The target was a peptidyl-prolyl cis-trans isomerase, or possibly one domain of it: MSQNKNRPLSQNKNRPRLLLTSHGRAAVLSGPCAKVEPMSMEKPEIDFPGEAPDDMVIDDIVVGTGDEAKAGDTVIVHYVGVAHSSGEEFDASYNRQEPLRFRLGIGQVISGWDQGVVGMKVGGRRQLTIPPHLGYGDRGAGGVIKPGETLIFVVDLLGVR

The starting design was an 87-residue minibinder: MDFDRKLSKEEVEERVSDMRKFLKLNERFRKEGAESLTKEEQYFIVRFAGSVAQVYQEVLEYVERGGDSSLEEILEEMQKFLKEMFQ

A model of the two together, with the target as the first chain:
Amino acid sequence: MSQNKNRPLSQNKNRPRLLLTSHGRAAVLSGPCAKVEPMSMEKPEIDFPGEAPDDMVIDDIVVGTGDEAKAGDTVIVHYVGVAHSSGEEFDASYNRQEPLRFRLGIGQVISGWDQGVVGMKVGGRRQLTIPPHLGYGDRGAGGVIKPGETLIFVVDLLGVR
Amino acid sequence: MDFDRKLSKEEVEERVSDMRKFLKLNERFRKEGAESLTKEEQYFIVRFAGSVAQVYQEVLEYVERGGDSSLEEILEEMQKFLKEMFQ
């Protein structure tokens, strides 16, 4: 684990055994976090992959058990997006507490999403490392996403129709 | 997850205002670069780009259910933009 970020683990530090009686002892209840099933309302942390890859990398953090997303479907997702070069988050639907709905595979989103979300199953969490040619290319976006930027997204699939 | 949420007229007006703002700011960015924009405007472009597909679909659905047909003009501009941006 990286000490440079000092991020808390999903468990408390060294004292998780800690649910106590109600008689002045602290109640610590630690249920399983979304290690097996992502909670749709929890914003993920993004693992930084080191070097920017030449091709898109798809990494299933959690494989969903529900309906599969196919091209042409309408999907509802949560996501977090980070620029590879800086580690800076440029957008996250979690910050708005509002999922994104779109039709998959028809060019309404960057090509990396149209390709990378296909095949996810509802309840799944997938990391997409998207090279520039499947993202915002040499143009970038608004100055925040630089020309030639590799994008890292974590996408949670919440629904498919 | 509400696949069938319908925007009110007021919500559609806000979305259309955002679409017009986005088109204007993104054109300025393309022509003059990021230095022509405030940081707030730069993040608006990126954040709106991430939700533009939903906004487009919401406004399209409003027009299709008998809403303001004059909005077809901005929908055509946004459709052209989506093809150029994401293709």

The site ran from the target's strands around I76, R101 and R161, past its Q108 loop, to F90 and a glycine-rich loop spanning A141 to I145. The binder laid helix 2 across the middle of this surface. Its N-terminal tail reached the strands, helix 1 met the glycine-rich loop, and the end of helix 3 rested by target Q108 and Y136. Nothing was measured: every structure and effect described here came from a structure prediction model.

Each round tested an edit against the parent sequence, the best design up to that point. The first edit was Q57L in helix 2, where the glutamine only grazed target R101 and Q108. It was predicted to be very harmful and was dropped. The variant could not be placed reliably on the target, and the faint original contacts did not explain so large an effect.

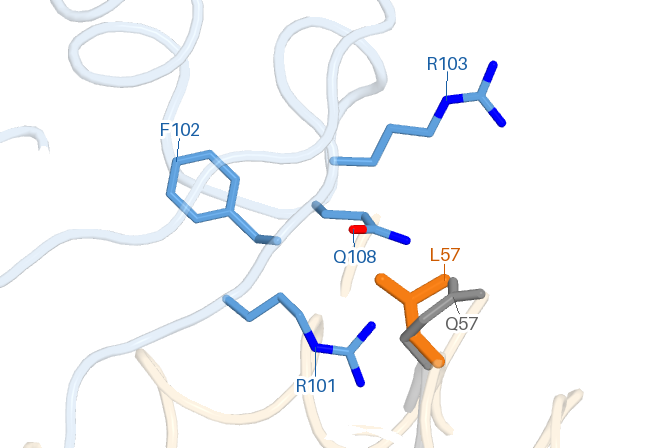
Q57L laid onto the parent's pose near target R101, F102 and Q108, with the old side chain gray, the new one orange and target residues blue. Here and below, any dashes link polar atoms that lie close in one sampled model; a bond that most other predictions lack is treated as absent in the text.

Round 2 tried F29R in helix 1, replacing a ring that lay against target G142 and G143. Predicted binding was far weaker, and no dependable binding mode emerged. Glycines leave their backbone open to a flat aromatic face, and a flexible, charged arginine was probably a poor substitute.

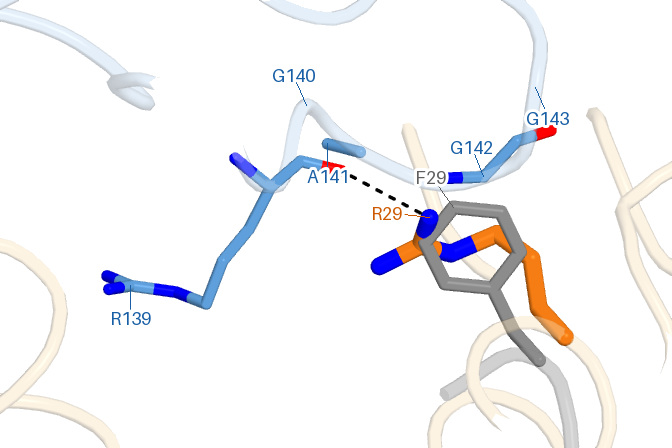
F29R beside the target loop from R139 to G143.

In the binder's tail, F3E replaced a phenylalanine nestled among target T74, V75, I76, G159, V160 and R161. The edit was expected to hurt badly. The binder's position became uncertain, plausibly because glutamate offered this largely nonpolar strand surface less area and a charge that is costly to bury.

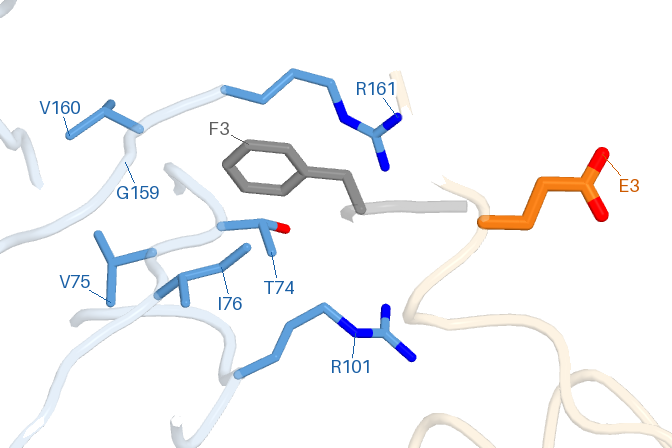
F3E laid onto the parent's pose, with target T74 to I76 and G159 to R161.

Round 4 introduced A53H in helix 2, where the alanine's methyl group sat against target Q108. The variant was expected to be a much weaker binder. No trustworthy complex was obtained, but an imidazole ring may have been too bulky where the helix ran close to the target.

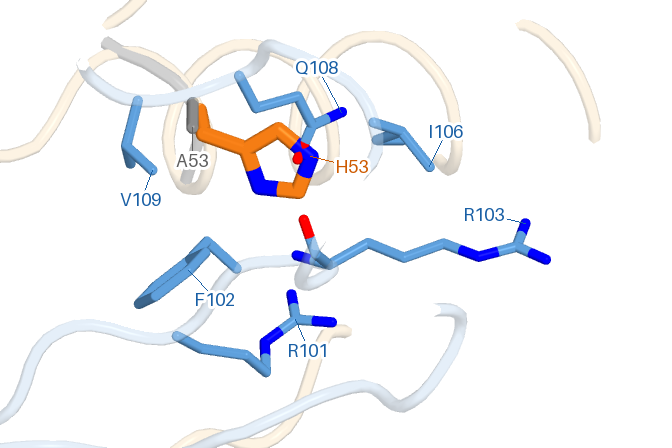
A53H laid onto the parent's pose near target F102, Q108 and V109.

F29T put a short, branched residue in place of the helix 1 ring that covered target G142 and G143. It was predicted to be severely harmful, leaving the starting design as the parent sequence. The binder again had no well-defined placement. With both a long and a short replacement faring badly, loss of the ring seemed the common cause.

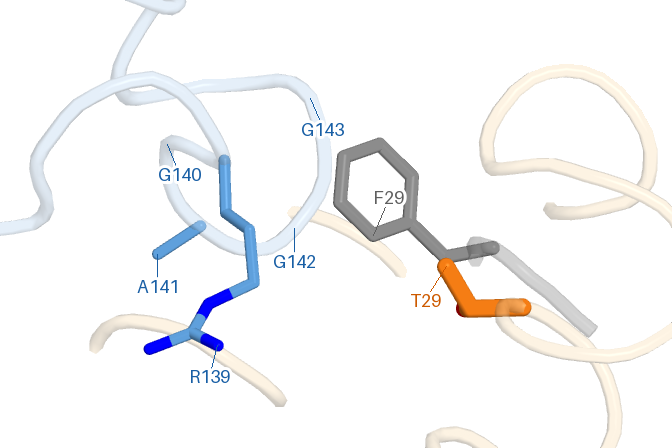
F29T with target A141, G142 and G143.

Round 6 made the edit A49M in helix 2, at an alanine that scarcely reached target Y136. Predicted binding was stronger, and the edit was carried forward. The methionine settled against both Y136 and A141 of the target. Its long, pliable, nonpolar chain probably filled a gap that alanine had left, and its sulfur is generally a good partner for aromatic rings.

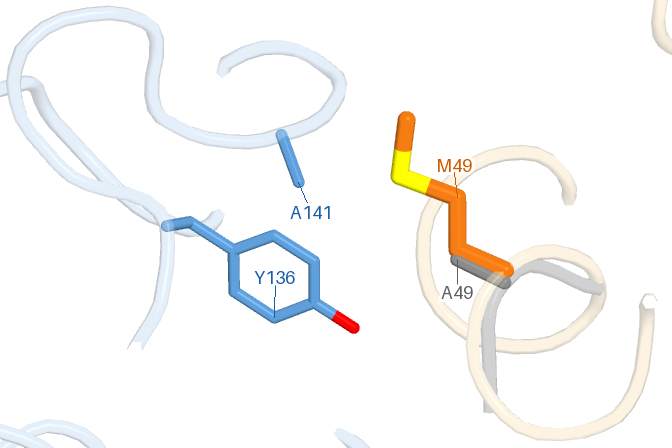
A49M with target Y136 and A141.

Near the end of helix 3, F86Q replaced a ring resting on target Q108, V109 and I110. This was expected to hurt and was not kept. The glutamine merely brushed target G107. Elsewhere, binder Y43 lost its packing with target F90, although the backbone of binder F3 gained a hydrogen bond to target R161. A polar amide apparently could not replace the ring on this partly hydrophobic loop.

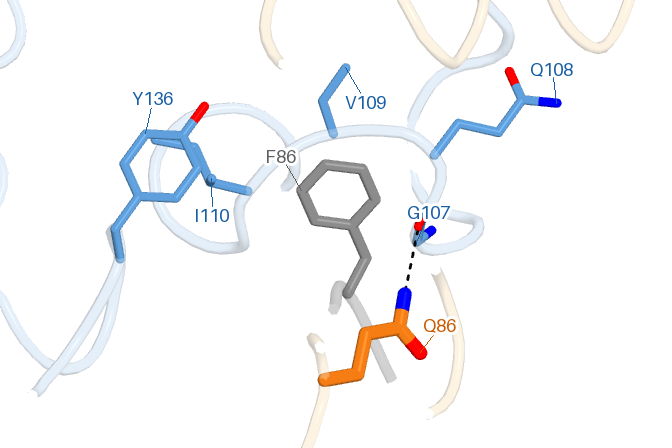
F86Q with target G107 to I110 and Y136.

Round 8 tested L82M, one turn earlier in helix 3, where the leucine had no consistent contact with the target. The edit was predicted to be helpful and joined A49M in the parent sequence. The methionine lay against target Q108, and a backbone hydrogen bond appeared from binder F3 to target R161. The longer, unbranched chain likely supplied reach while preserving hydrophobic character.

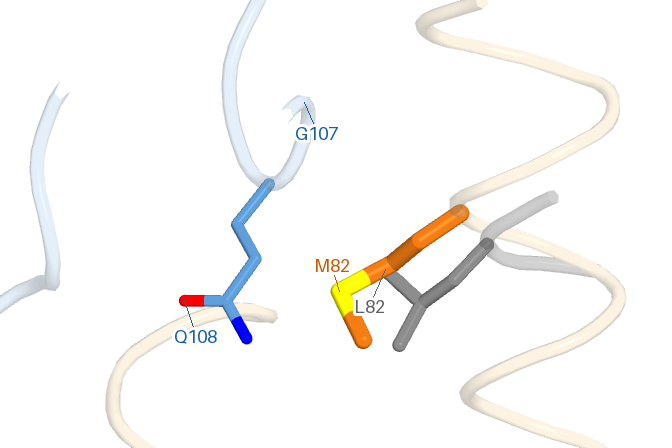
L82M with target G107 and Q108.

E58Y, in helix 2, removed a negative charge that sat close to another on target E98. It was predicted to be harmless but no improvement, so the parent sequence stood. The tyrosine made only glancing contact with target E98 and R101. New hydrogen bonds linked the backbone of binder F3 to target R101, and binder Q54 to the backbone of target P99. The original repulsion may have cost little, as is common for charges exposed to water.

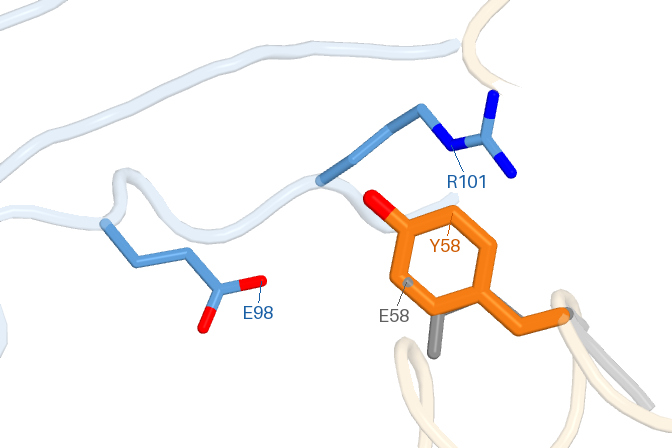
E58Y with target E98 and R101.

Round 10 returned to the helix 2 alanine that rested on target Q108, this time with A53M. Predicted binding was much weaker. The methionine still touched Q108, but binder E61 lost its salt bridge to target R101, binder F3 its hydrogen bond to target R161, and binder F29 its contact with target A141. A new salt bridge from binder R15 to target E98 and packing of binder Y43 against target E88 did not compensate. Such scattered changes suggested that the added bulk had shifted the binder, in keeping with the histidine result.

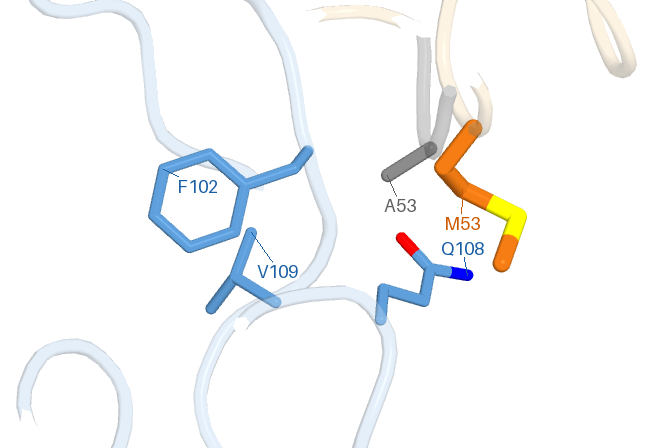
A53M with target F102, Q108 and V109.

F29Q altered the helix 1 ring, which by then covered target A141 as well as G142 and G143. The variant was expected to be a weaker binder and was set aside. The glutamine touched G142 and hydrogen-bonded to its backbone but left both neighbours uncovered. Binder M85 gained contact with target R139, while binder F3 lost its bond to target R161. As with arginine and threonine, a polar side chain seemed unable to match a broad aromatic face.

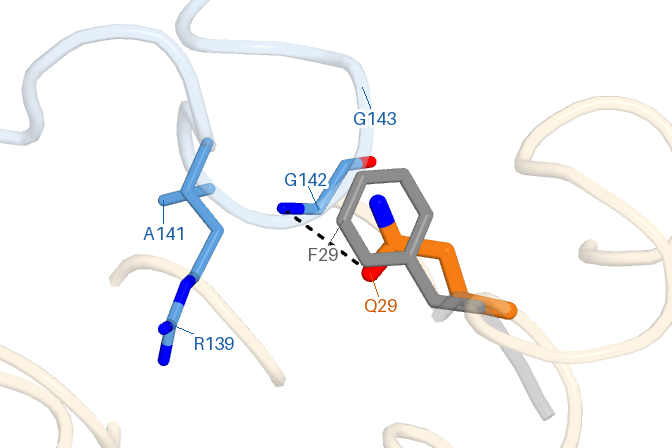
F29Q with target R139 and A141 to G143.

Round 12 tried Y43D in helix 2, where the tyrosine hydrogen-bonded to target E88 and leaned on target F90 and V144. Predicted binding was essentially unchanged, and the parent sequence was retained. The aspartate only skimmed V144, and binder M85 again picked up target R139. The contacts did not explain this tolerance; the tyrosine perhaps contributed less than its appearance implied.

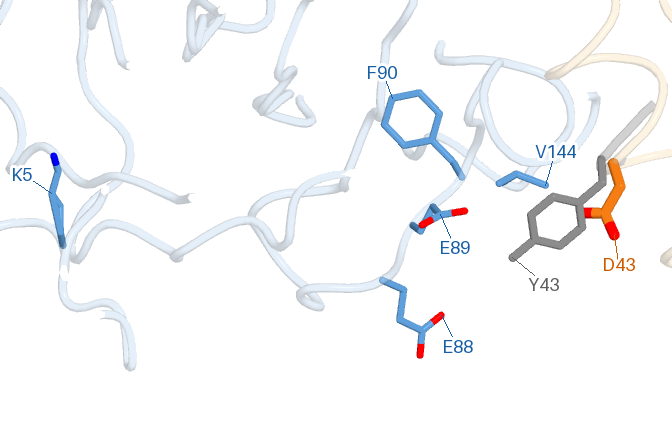
Y43D with target E88, F90 and V144.

With F86R, a positive charge replaced the helix 3 ring, which now lay along target G107, Q108, V109 and I110. The edit was predicted to be highly harmful. The arginine kept only G107, and the bond from binder F3 to target R161 disappeared. Both polar replacements at this position had given up target V109 and I110, pointing to a need for hydrophobic packing.

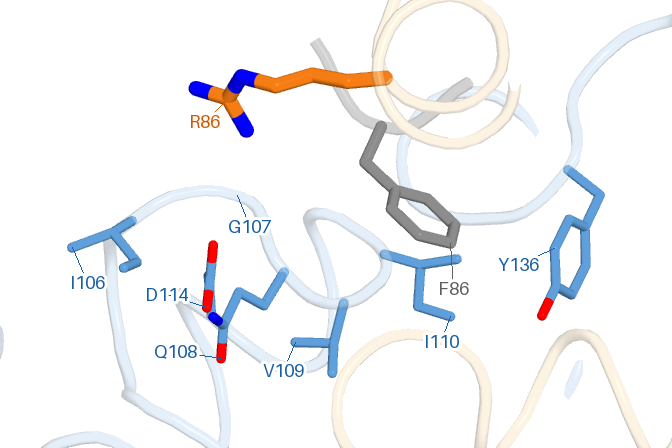
F86R with target I106 to I110, D114 and Y136.

Round 14 shortened a helix 2 side chain by one methylene through Q54N. The glutamine had lain against target L100 and R101 and hydrogen-bonded to the R101 backbone. The edit was expected to hurt and was discarded. Asparagine hardly reached either residue and lost the bond. Binder A53 gained contact with target F102, but in the binder's tail M1 parted from target I76 and L158, and F3 lost its bond to target R161. The amide apparently needed glutamine's full length to reach the strand.

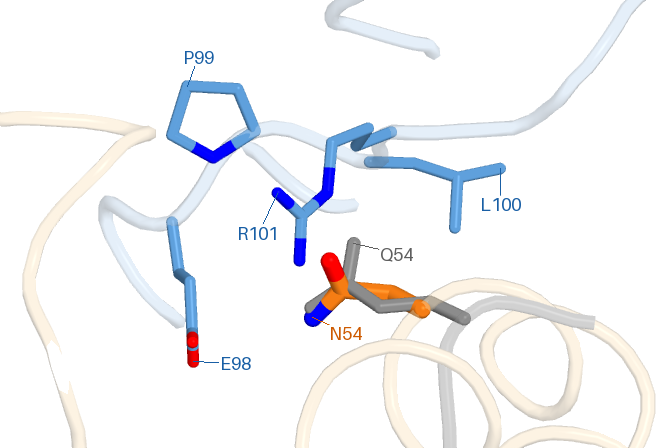
Q54N with target E98 to R101.

L37D fell in the binder loop between helices 1 and 2, where the leucine lightly touched target G142. It was predicted to be harmless, though without benefit, and was not adopted. The aspartate made no lasting contact with the target, as would suit a peripheral position where a charge could remain in water.

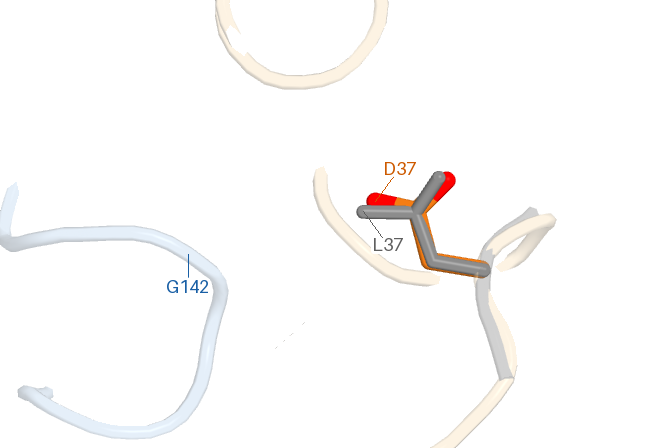
L37D with target G142.

Round 16 tested F3L in the tail, where the ring sat among target T74 to I76 and G159 to R161 and the backbone hydrogen-bonded to R161. Predicted binding was weaker, so the phenylalanine stayed. Leucine packed against target I76 alone, and its backbone bonded to target R101 instead. Taken with F3E, this suggested that nonpolar character was not enough, and that the ring's size and flatness were needed to span both strands.

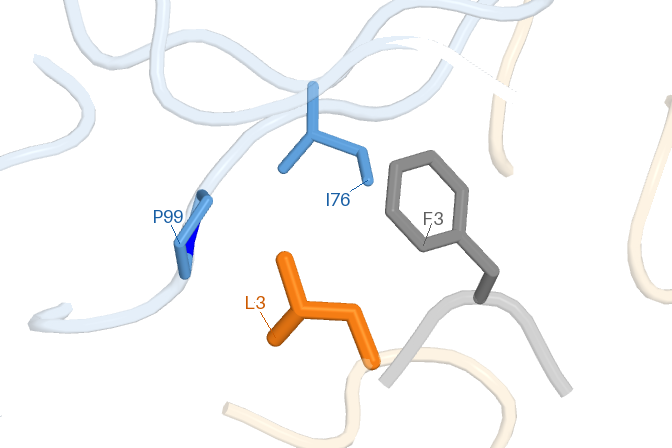
F3L with target I76 and P99, the old binder laid onto the new pose.

Round 17 applied Q57L to the parent sequence carrying A49M and L82M, in which the helix 2 glutamine only grazed target R101. The variant was expected to be a stronger binder, and the edit was kept. Leucine lay against target R101 and F102, probably matching the arginine's aliphatic stem and the nonpolar surface beside it. Binder A53 also gained contact with target F102, binder Y56 met target Q108, and the backbone of binder E84 hydrogen-bonded to target R139. The same edit had been predicted to be very harmful in round 1. One or both methionines may have steadied the complex enough for leucine to fit, but their roles were not separated.

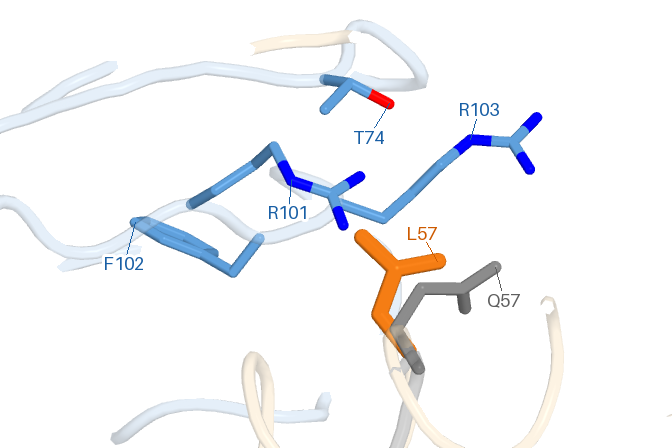
Q57L with target T74 and R101 to R103.

The best design overall combined A49M, L82M and Q57L, with a confidently modelled interface and far stronger predicted binding than the start: MDFDRKLSKEEVEERVSDMRKFLKLNERFRKEGAESLTKEEQYFIVRFMGSVAQVYLEVLEYVERGGDSSLEEILEEMQKFMKEMFQ

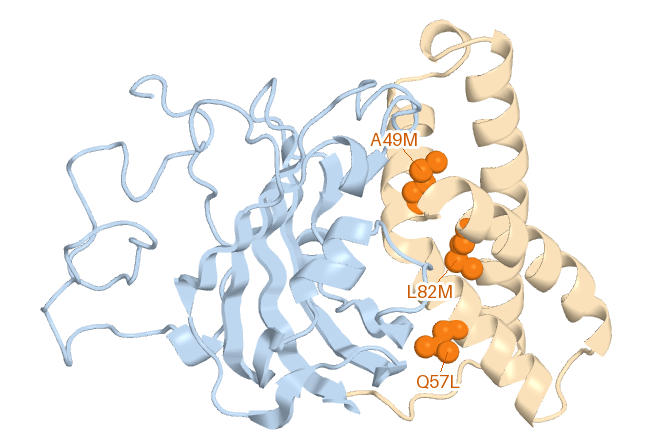
The whole final complex, with the target pale blue, the binder pale orange and the side chains that differ from the start as orange spheres.

Against this target, the predictions favored a binder held by well-separated aromatic rings: F3 on the target strands around I76 and V160, F29 over target G142 and G143, and F86 against target Q108 to I110. Every replacement tried at these positions was expected to hurt, whether charged, polar or, at F3, simply smaller and aliphatic. Between the rings, helix 2 did best with glutamine at 54, long enough to bond to the target's R101 backbone, and a small alanine at 53, where bulk was to be avoided.

The predicted gains came from nonpolar side chains at binder positions that had made little or no contact: methionine at 49 against target Y136 and A141, methionine at 82 against target Q108, and leucine at 57 against target R101 and F102. That leucine was favored with the methionines in place and strongly disfavored without them. Binder positions 37, 43 and 58 each tolerated the one substitution tried, and appeared to carry less of the interface.